The target was a DUF3024 domain-containing protein from Desulfuromonadia, possibly a single domain of it.

Target sequence: MRRMSTVMELPELLKKRAEKLLFTFCQQAADDEFRPRHIRYRIEGLHINLYEVRRSAQNPEQHKQLPMAKLRYSPELNQWTLHHQNGEHWQLYLNITPTLELSKLFSAIQQDPLGFFWQE

Starting minibinder sequence: MGTKEDLDESIEELREDAKDNDKSRLISRYIKARKHFEGKDLRELRKVFIELQLQVAKNNGFFFQ

A model of the two together, with the target as the first chain:
Amino acid sequence: MRRMSTVMELPELLKKRAEKLLFTFCQQAADDEFRPRHIRYRIEGLHINLYEVRRSAQNPEQHKQLPMAKLRYSPELNQWTLHHQNGEHWQLYLNITPTLELSKLFSAIQQDPLGFFWQE
Amino acid sequence: MGTKEDLDESIEELREDAKDNDKSRLISRYIKARKHFEGKDLRELRKVFIELQLQVAKNNGFFFQ
């Protein structure tokens, strides 16, 4: 039974909606007039992992992907939670209510009033 | 007195807020400190705030999975 997975996946419709919103978010971040930022995402199981792409200081011909945020979908509650890094761990962002509206979570990441998501 | 000492003072103020279990003051003071020290290395301030915010949330009965 090679394909028996214990990892749940996003429902296809929810995944397609999330991908549309992710594309818009990544494009808006890159087009920001004040500070353009380059974001990539990966959808893995029930998670959306966000990375900031930066040039390597040691080798400018190379880019590195810096983990910056994780969005976790709860099928039981039908909502997303936002997580930030705390050392080697992902920690629930306590300053926003879980929601199905990904755009609200993207706005919280963009505004980042506590300085938790964008690396210095 | 340099920036390092001023930051250390701000961190101790955050610790007192957390000891008092004062969630609102902790957050407000942290935000003001971020603005006051804009442009400086705030990594330690942020790390301490994250720890203190968790302590206060836990003391108030918040549990996360």
């Amino acid at each position: 039974m090679r394909r028996m997975s214990t990892v749940m996946e996003l429902p296809e419709l929810l995944k397609k909606r999330a991908e549309k919103l992710l594309f818009t978010f990544c494009q808006q971040a890159a087009d920001d007039e004040f500070r353009p930022r380059h974001i990539r995402y990966r959808i893995e199981g029930l998670h959306i992992n966000l990375y900031e792409v930066r040039r390597s200081a040691q080798n400018p011909e190379q880019h590195k992907q810096l983990p910056m945020a994780k969005l976790r979908y709860s099928p039981e509650l039908n909502q997303w939670t936002l997580h930030h890094q705390n050392g080697e761990h992902w920690q629930l962002y306590l300053n926003i209510t879980p929601t199905l509206e990904l755009s609200k979570l993207f706005s919280a990441i963009q505004q980042d009033p506590l300085g938790f998501f964008w690396q210095e | 007195m340099g920036t390092k000492e001023d930051l250390d003072e701000s961190i101790e103020e955050l610790r007192e807020d957390a000891k008092d279990n004062d969630k609102s003051r902790l957050i407000s003071r942290y935000i003001k400190a971020r603005k006051h020290f804009e442009g400086k290395d705030l990594r330690e301030l942020r790390k301490v705030f994250i720890e203190l915010q968790l302590q206060v949330a836990k003391n108030n009965g918040f549990f996360f999975q």

All structures and effects described here were computed from predicted complexes, and none was measured.

## Mutant 1: Q53I/L54T

Q53I/L54T underperformed the starting design in silico. Both positions lie in the binder's third helix. I53 still lay against target L94 but could not reproduce the glutamine's hydrogen bond to target N95, while T54 replaced the leucine's packing against target Q91 with a hydrogen bond. Lost nonpolar surface at position 54 may have contributed, although neither mutation was tested alone.

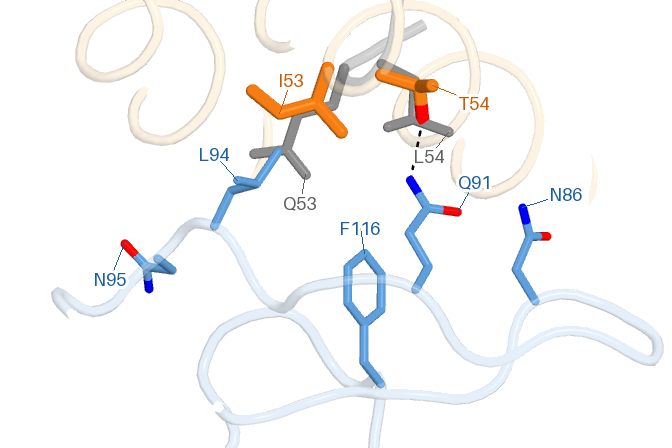
Q53I/L54T near target Q91, L94 and N95, with old side chains in gray, new ones in orange and target residues in blue. The close-ups each come from a single predicted structure, whose polar contacts are dashed; a bond that most other predictions lack is treated as absent in the text.

## Mutant 2: Y30L/F64M/Q65S

Y30L/F64M/Q65S scored far below the starting design. Y30, in the binder's second helix, had rested against target L114 and hydrogen-bonded to its backbone. Leucine reached target L114 and F116 but had no hydroxyl to make that bond. The mutations in the binder's tail also removed faint contacts with target L92 and R72.

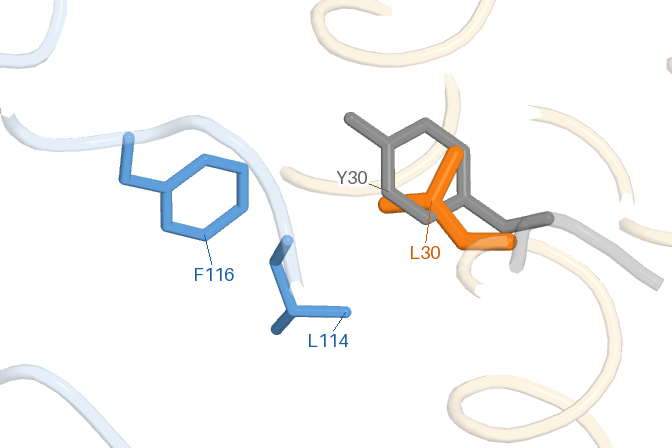
Y30L beside target L114 and F116.

## Mutant 3: Y30D/L42Y

For Y30D/L42Y, the predicted effect was strongly negative, and the binder could not be placed reliably. Binder L42, in a loop, had made no lasting contact with the target. Y30D is the likelier cause, since it put a short, charged side chain where a ring had covered the hydrophobic target L114.

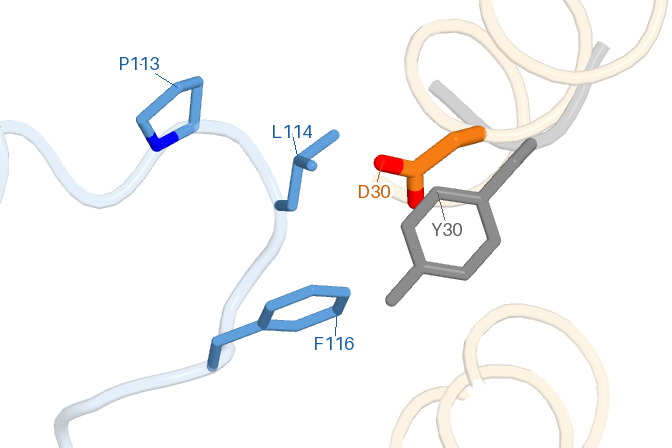
Y30D laid onto the earlier design's pose, with target P113, L114 and F116.

## Mutant 4: I27L/A57V

I27L/A57V underperformed by a wide margin in silico and gave no dependable binding mode. Binder I27 and A57 had only grazed target N95 and L94, respectively. Such light contacts do not explain so large an effect.

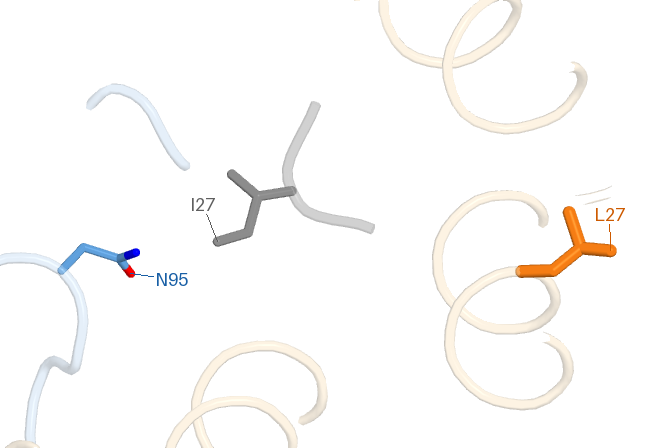
I27L laid onto the earlier design's pose, near target N95.

## Mutant 5: R46V/F62W

R46V/F62W was predicted to weaken binding greatly. In the binder's third helix, the long R46 side chain had lain against target F116, which valine scarcely reached. In the tail, F62 had contacted both target L92 and L94, whereas tryptophan kept only L94. The binder also shifted position, perhaps because both hydrophobic contacts were disturbed at once.

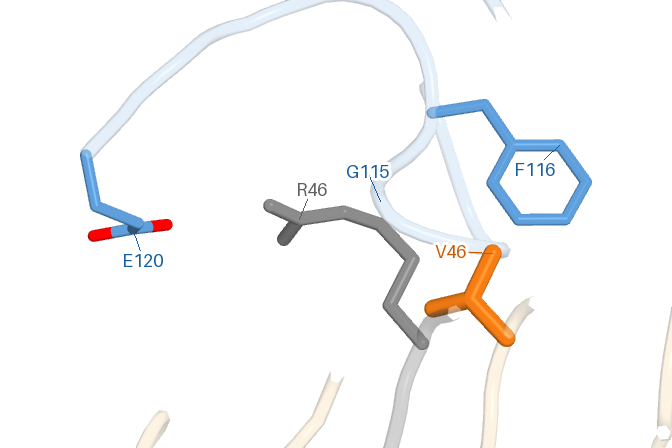
R46V with target G115, F116 and E120.

## Mutant 6: R34S/I50F

With R34S/I50F, predicted affinity decreased sharply and the binder's placement became uncertain. Binder R34, in the second helix, had flanked target L114, and I50, in the third, had sat against target H84, N86 and F116. Serine was probably too short to cover the leucine, and phenylalanine may have crowded the site that isoleucine filled.

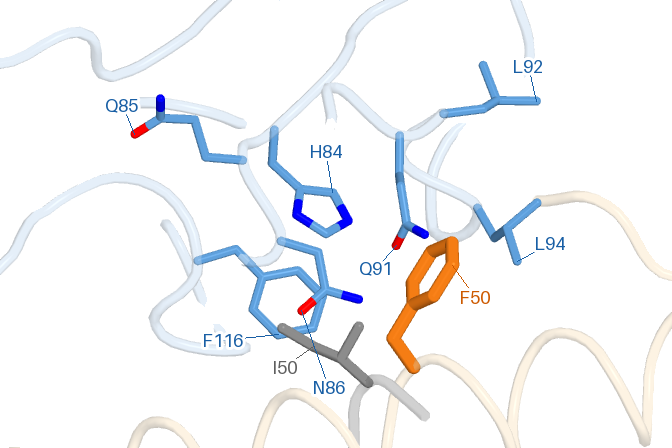
I50F among target H84, N86 and F116.

## Mutant 7: I27T/L54I

I27T/L54I outperformed the starting design in silico and became the running best. Binder T27 lightly touched target N95 and L114, and I54 preserved the packing against target Q91. Elsewhere, binder R34 gained a hydrogen bond to the target L114 backbone, and binder F64 settled against target L94. Small changes in shape may have improved the fit. The hydrogen bond from binder Q53 to target N95 disappeared, suggesting that it was dispensable.

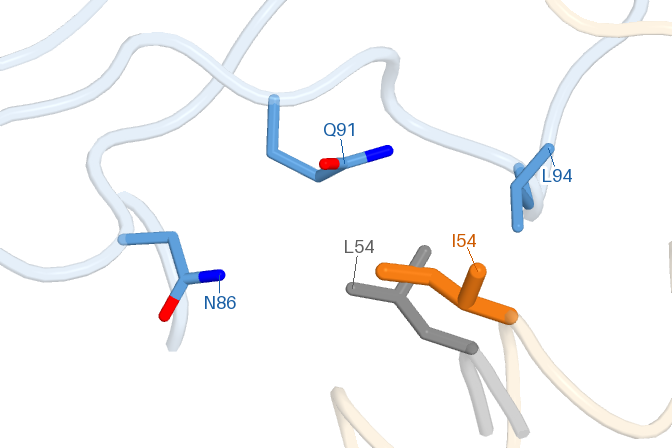
L54I with target N86, Q91 and L94.

## Mutant 8: K23Y/I54M

The predicted effect of K23Y/I54M was negative relative to the new running best. Binder K23, in the second helix, had hydrogen-bonded to the target L94 backbone, whereas tyrosine bonded to target N95. M54 still met target Q91. The larger differences lay elsewhere: binder F62 left target L92 and L94, and binder R46 lost a hydrogen bond to the target Q85 backbone. A new contact between binder F64 and target L92 apparently did not compensate.

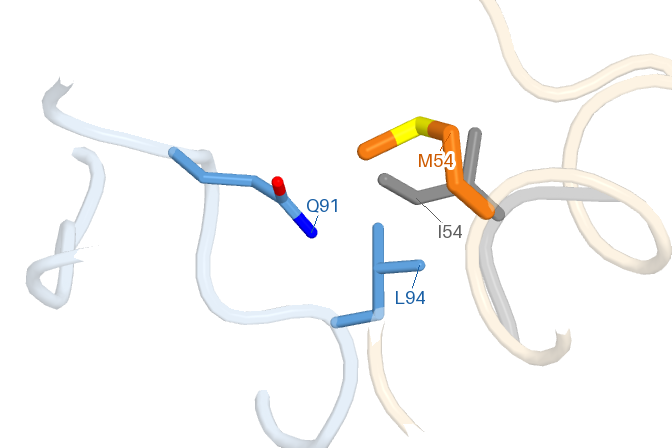
I54M beside target Q91 and L94.

## Mutant 9: Y30I/I31W/R46Q

Y30I/I31W/R46Q scored far below the running best, with no trustworthy placement on the target. Binder Y30 and I31 had both contacted target L114, while Y30 and R46 had contacted target F116. Together, the mutations removed an aromatic ring, added bulk beside it and took away a positive charge, so no single cause could be assigned.

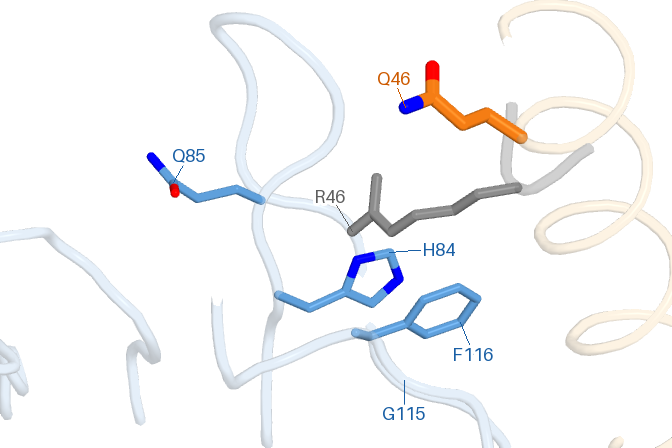
R46Q with target H84, Q85, G115 and F116.

## Mutant 10: R46K/V48T/Q55E

R46K/V48T/Q55E was predicted to strengthen binding, and it became the running best, retaining I27T/L54I. Binder K46 kept the contact with target F116 and hydrogen-bonded to the backbone of target G115 instead of Q85. Lysine plausibly suits this site because its aliphatic stem can lie along a ring while its amine reaches a carbonyl. T48 and E55, also in the binder's third helix, stayed clear of the target, though indirect contributions remain possible. Binder R34 lost its hydrogen bond to target L114.

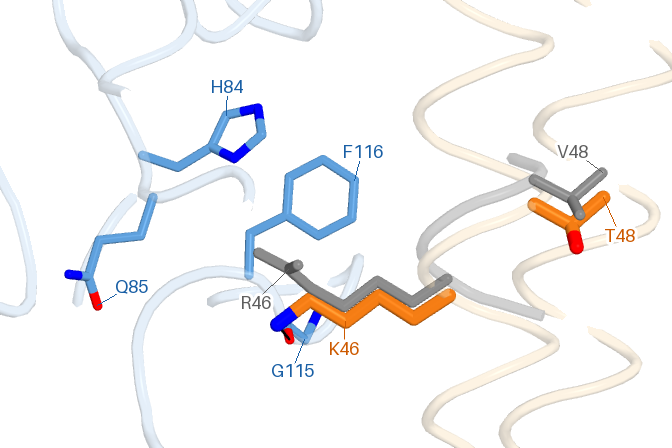
R46K/V48T with target H84, Q85, G115 and F116.

## Mutant 11: S24Q/E51S/F62I

Predicted affinity decreased with S24Q/E51S/F62I. Binder positions 24 and 51 made no persistent target contact before or after mutation. I62 lost the phenylalanine's contacts with target L92 and L94, probably because it lacked the ring's reach and flat surface. Binder Y30 also drew away from target F116.

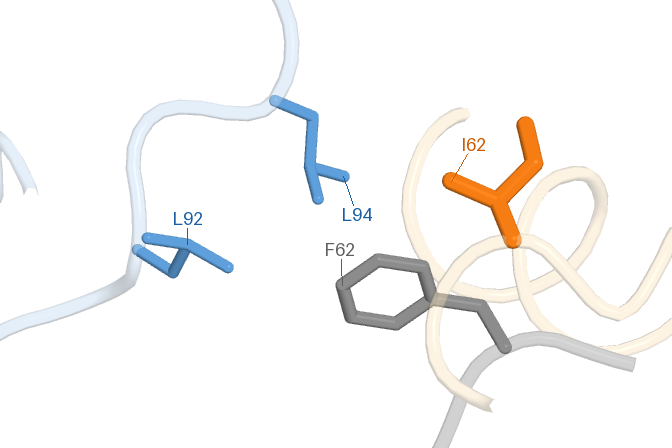
F62I beside target L92 and L94.

## Mutant 12: S24Q/D41L/N60L

S24Q/D41L/N60L underperformed severely in silico, leaving the binding mode unresolved. None of these binder residues had consistently touched the target, so lost contacts do not explain the result. Replacing polar D41 in a loop and N60 in the third helix with leucine may have disturbed the binder's own structure.

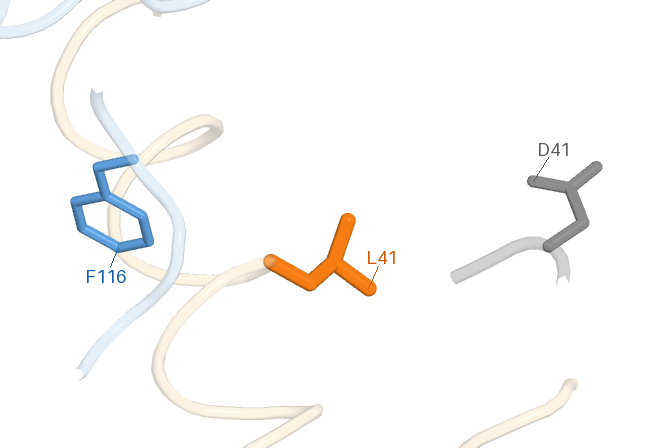
D41L laid onto the earlier design's pose, with target F116.

## Mutant 13: M1N/S10V/N60L

For M1N/S10V/N60L, the predicted effect was strongly negative, and the binder again had no reliable position. The mutated binder residues all lay outside the interface. N60L was shared with the previous mutant, which casts suspicion on it. Asparagine often caps helix ends and might help position the tail carrying F62, but this was not tested separately.

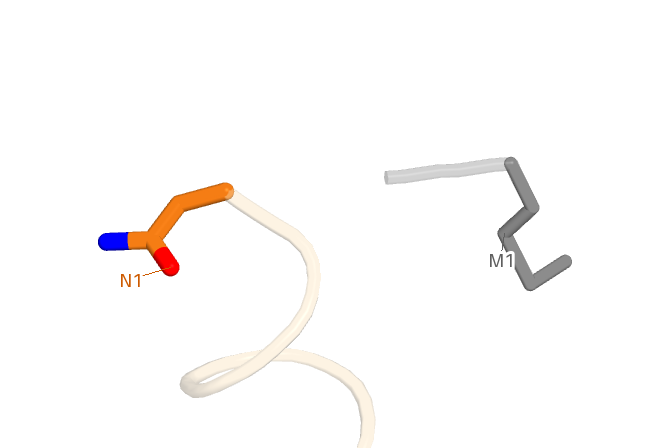
M1N laid onto the earlier design's pose, with no target residue close enough to be drawn.

## Mutant 14: I31W/R34D

I31W/R34D was predicted to weaken binding substantially and yielded no credible docked arrangement. Both original binder residues had bordered target L114. Tryptophan may have been too bulky there, as in mutant 9, while aspartate, like serine in mutant 6, lacked the arginine's long aliphatic stem.

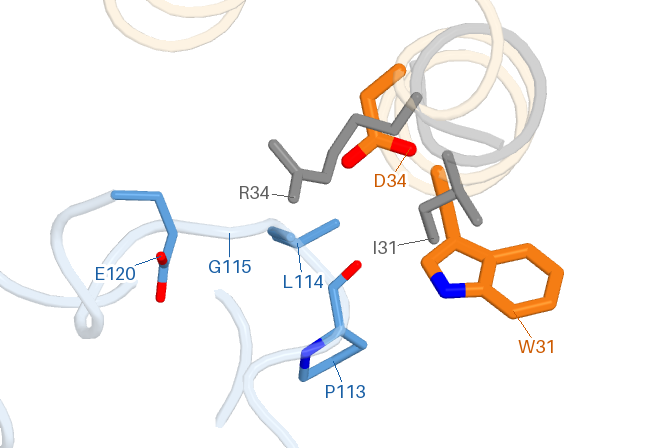
I31W/R34D around target P113, L114 and G115.

## Mutant 15: Q53F/I54Y

Q53F/I54Y scored well below the running best, a large drop. Binder F53 maintained contact with target L94, and Y54 touched both target Q91 and L94, but binder F62 lost target L92. The adjacent rings may have crowded the tail, so added contact with target L94 need not mean a better fit.

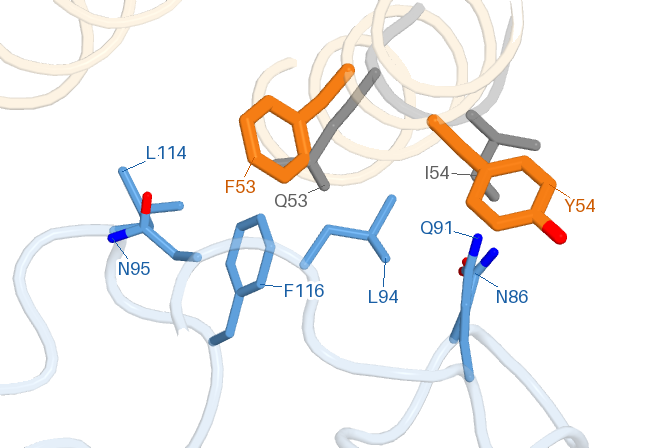
Q53F/I54Y with target Q91, L94 and N95.

## Mutant 16: T27Q/Y30W/K46H

With T27Q/Y30W/K46H, predicted affinity decreased steeply. Binder Q27 gained a hydrogen bond to target N95. W30 kept both the packing and the backbone hydrogen bond at target L114 but lost target F116, while H46 retained F116 but lost the bond to target G115. Binder R34 gained contact with target G115, and binder F62 lost target L92. Hydrogen bonding from position 30 was therefore not enough to preserve the predicted affinity.

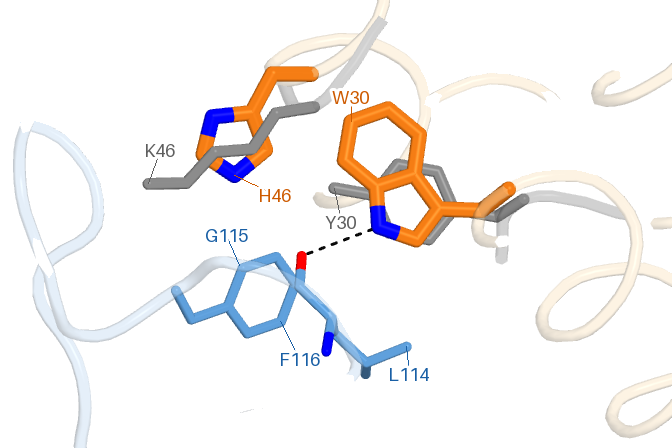
Y30W/K46H with target L114, G115 and F116.

## Mutant 17: S10V/R25Q

S10V/R25Q scored about level with the running best and was not carried forward. These positions, in the binder's first and second helices, remained out of contact with the target. The apparent tolerance of S10V makes it a less likely cause of the drop in mutant 13, adding to the suspicion of N60L.

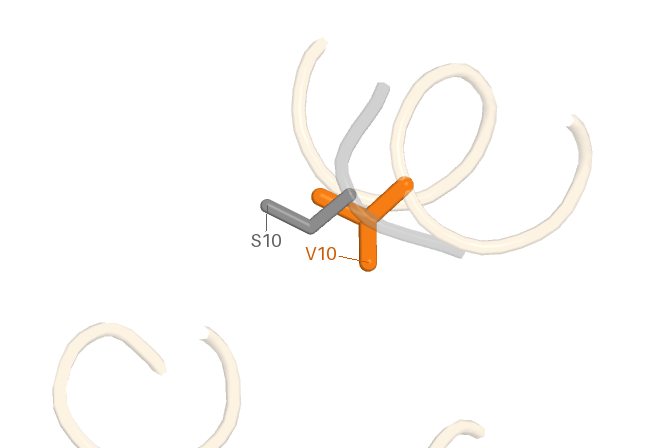
S10V, with no target residue close enough to be drawn.

## Mutant 18: S28D/F63L

The predicted effect of S28D/F63L was roughly neutral, so the running best was retained. Neither binder position, one in the second helix and one in the tail, engaged the target consistently. Binder R34 regained its hydrogen bond to the target L114 backbone without an evident benefit.

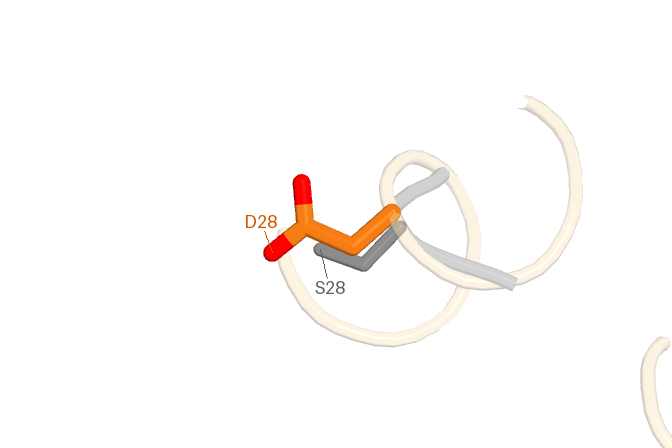
S28D, with no target residue near enough to appear.

## Final design and target preferences

The best design overall was mutant 10, carrying I27T/R46K/V48T/L54I/Q55E relative to the start. It outperformed the starting design in silico, and its interface was predicted with confidence.

Final sequence: MGTKEDLDESIEELREDAKDNDKSRLTSRYIKARKHFEGKDLRELKKTFIELQIEVAKNNGFFFQ

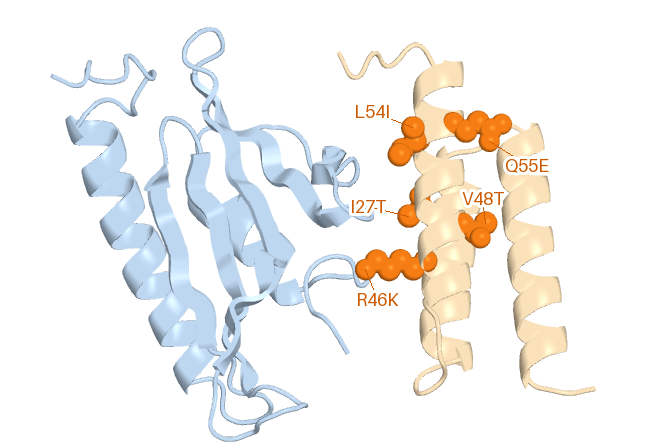
The final complex, with the target in pale blue, the binder in pale orange and side chains that differ from the start as orange spheres.

The predictions favored close hydrophobic coverage of the target loop containing L114 and F116. Binder Y30, I31, R34 and F49 surrounded target L114, while Y30, K46, F49 and I50 met target F116, with I50 also reaching target H84. Tyrosine was favored at binder position 30, where it combined ring packing with a backbone hydrogen bond, and every mutant replacing it scored far lower. Positions 34 and 46 appeared to need long, positively charged side chains, with lysine at 46 bonding to the target G115 backbone. Positions 31 and 50 appeared to suit isoleucine over large aromatics. F49 was never varied.

At the second patch, the predictions favored a compact hydrophobic residue at binder position 54 against target Q91, glutamine at 53 against target L94, and phenylalanine at 62 spanning target L92 and L94, supported by binder F64. At the edge, threonine at binder position 27 accompanied a gain, whereas leucine and glutamine accompanied large losses.

The predictions disfavored large rings at binder positions 53 and 54, aspartate beside target L114, and leucine at binder positions 41 and 60, even though those last two lay outside the interface. Extra hydrogen bonds did not reliably make up for disturbed packing. Because every mutant combined mutations, these preferences remain inferences rather than isolated effects.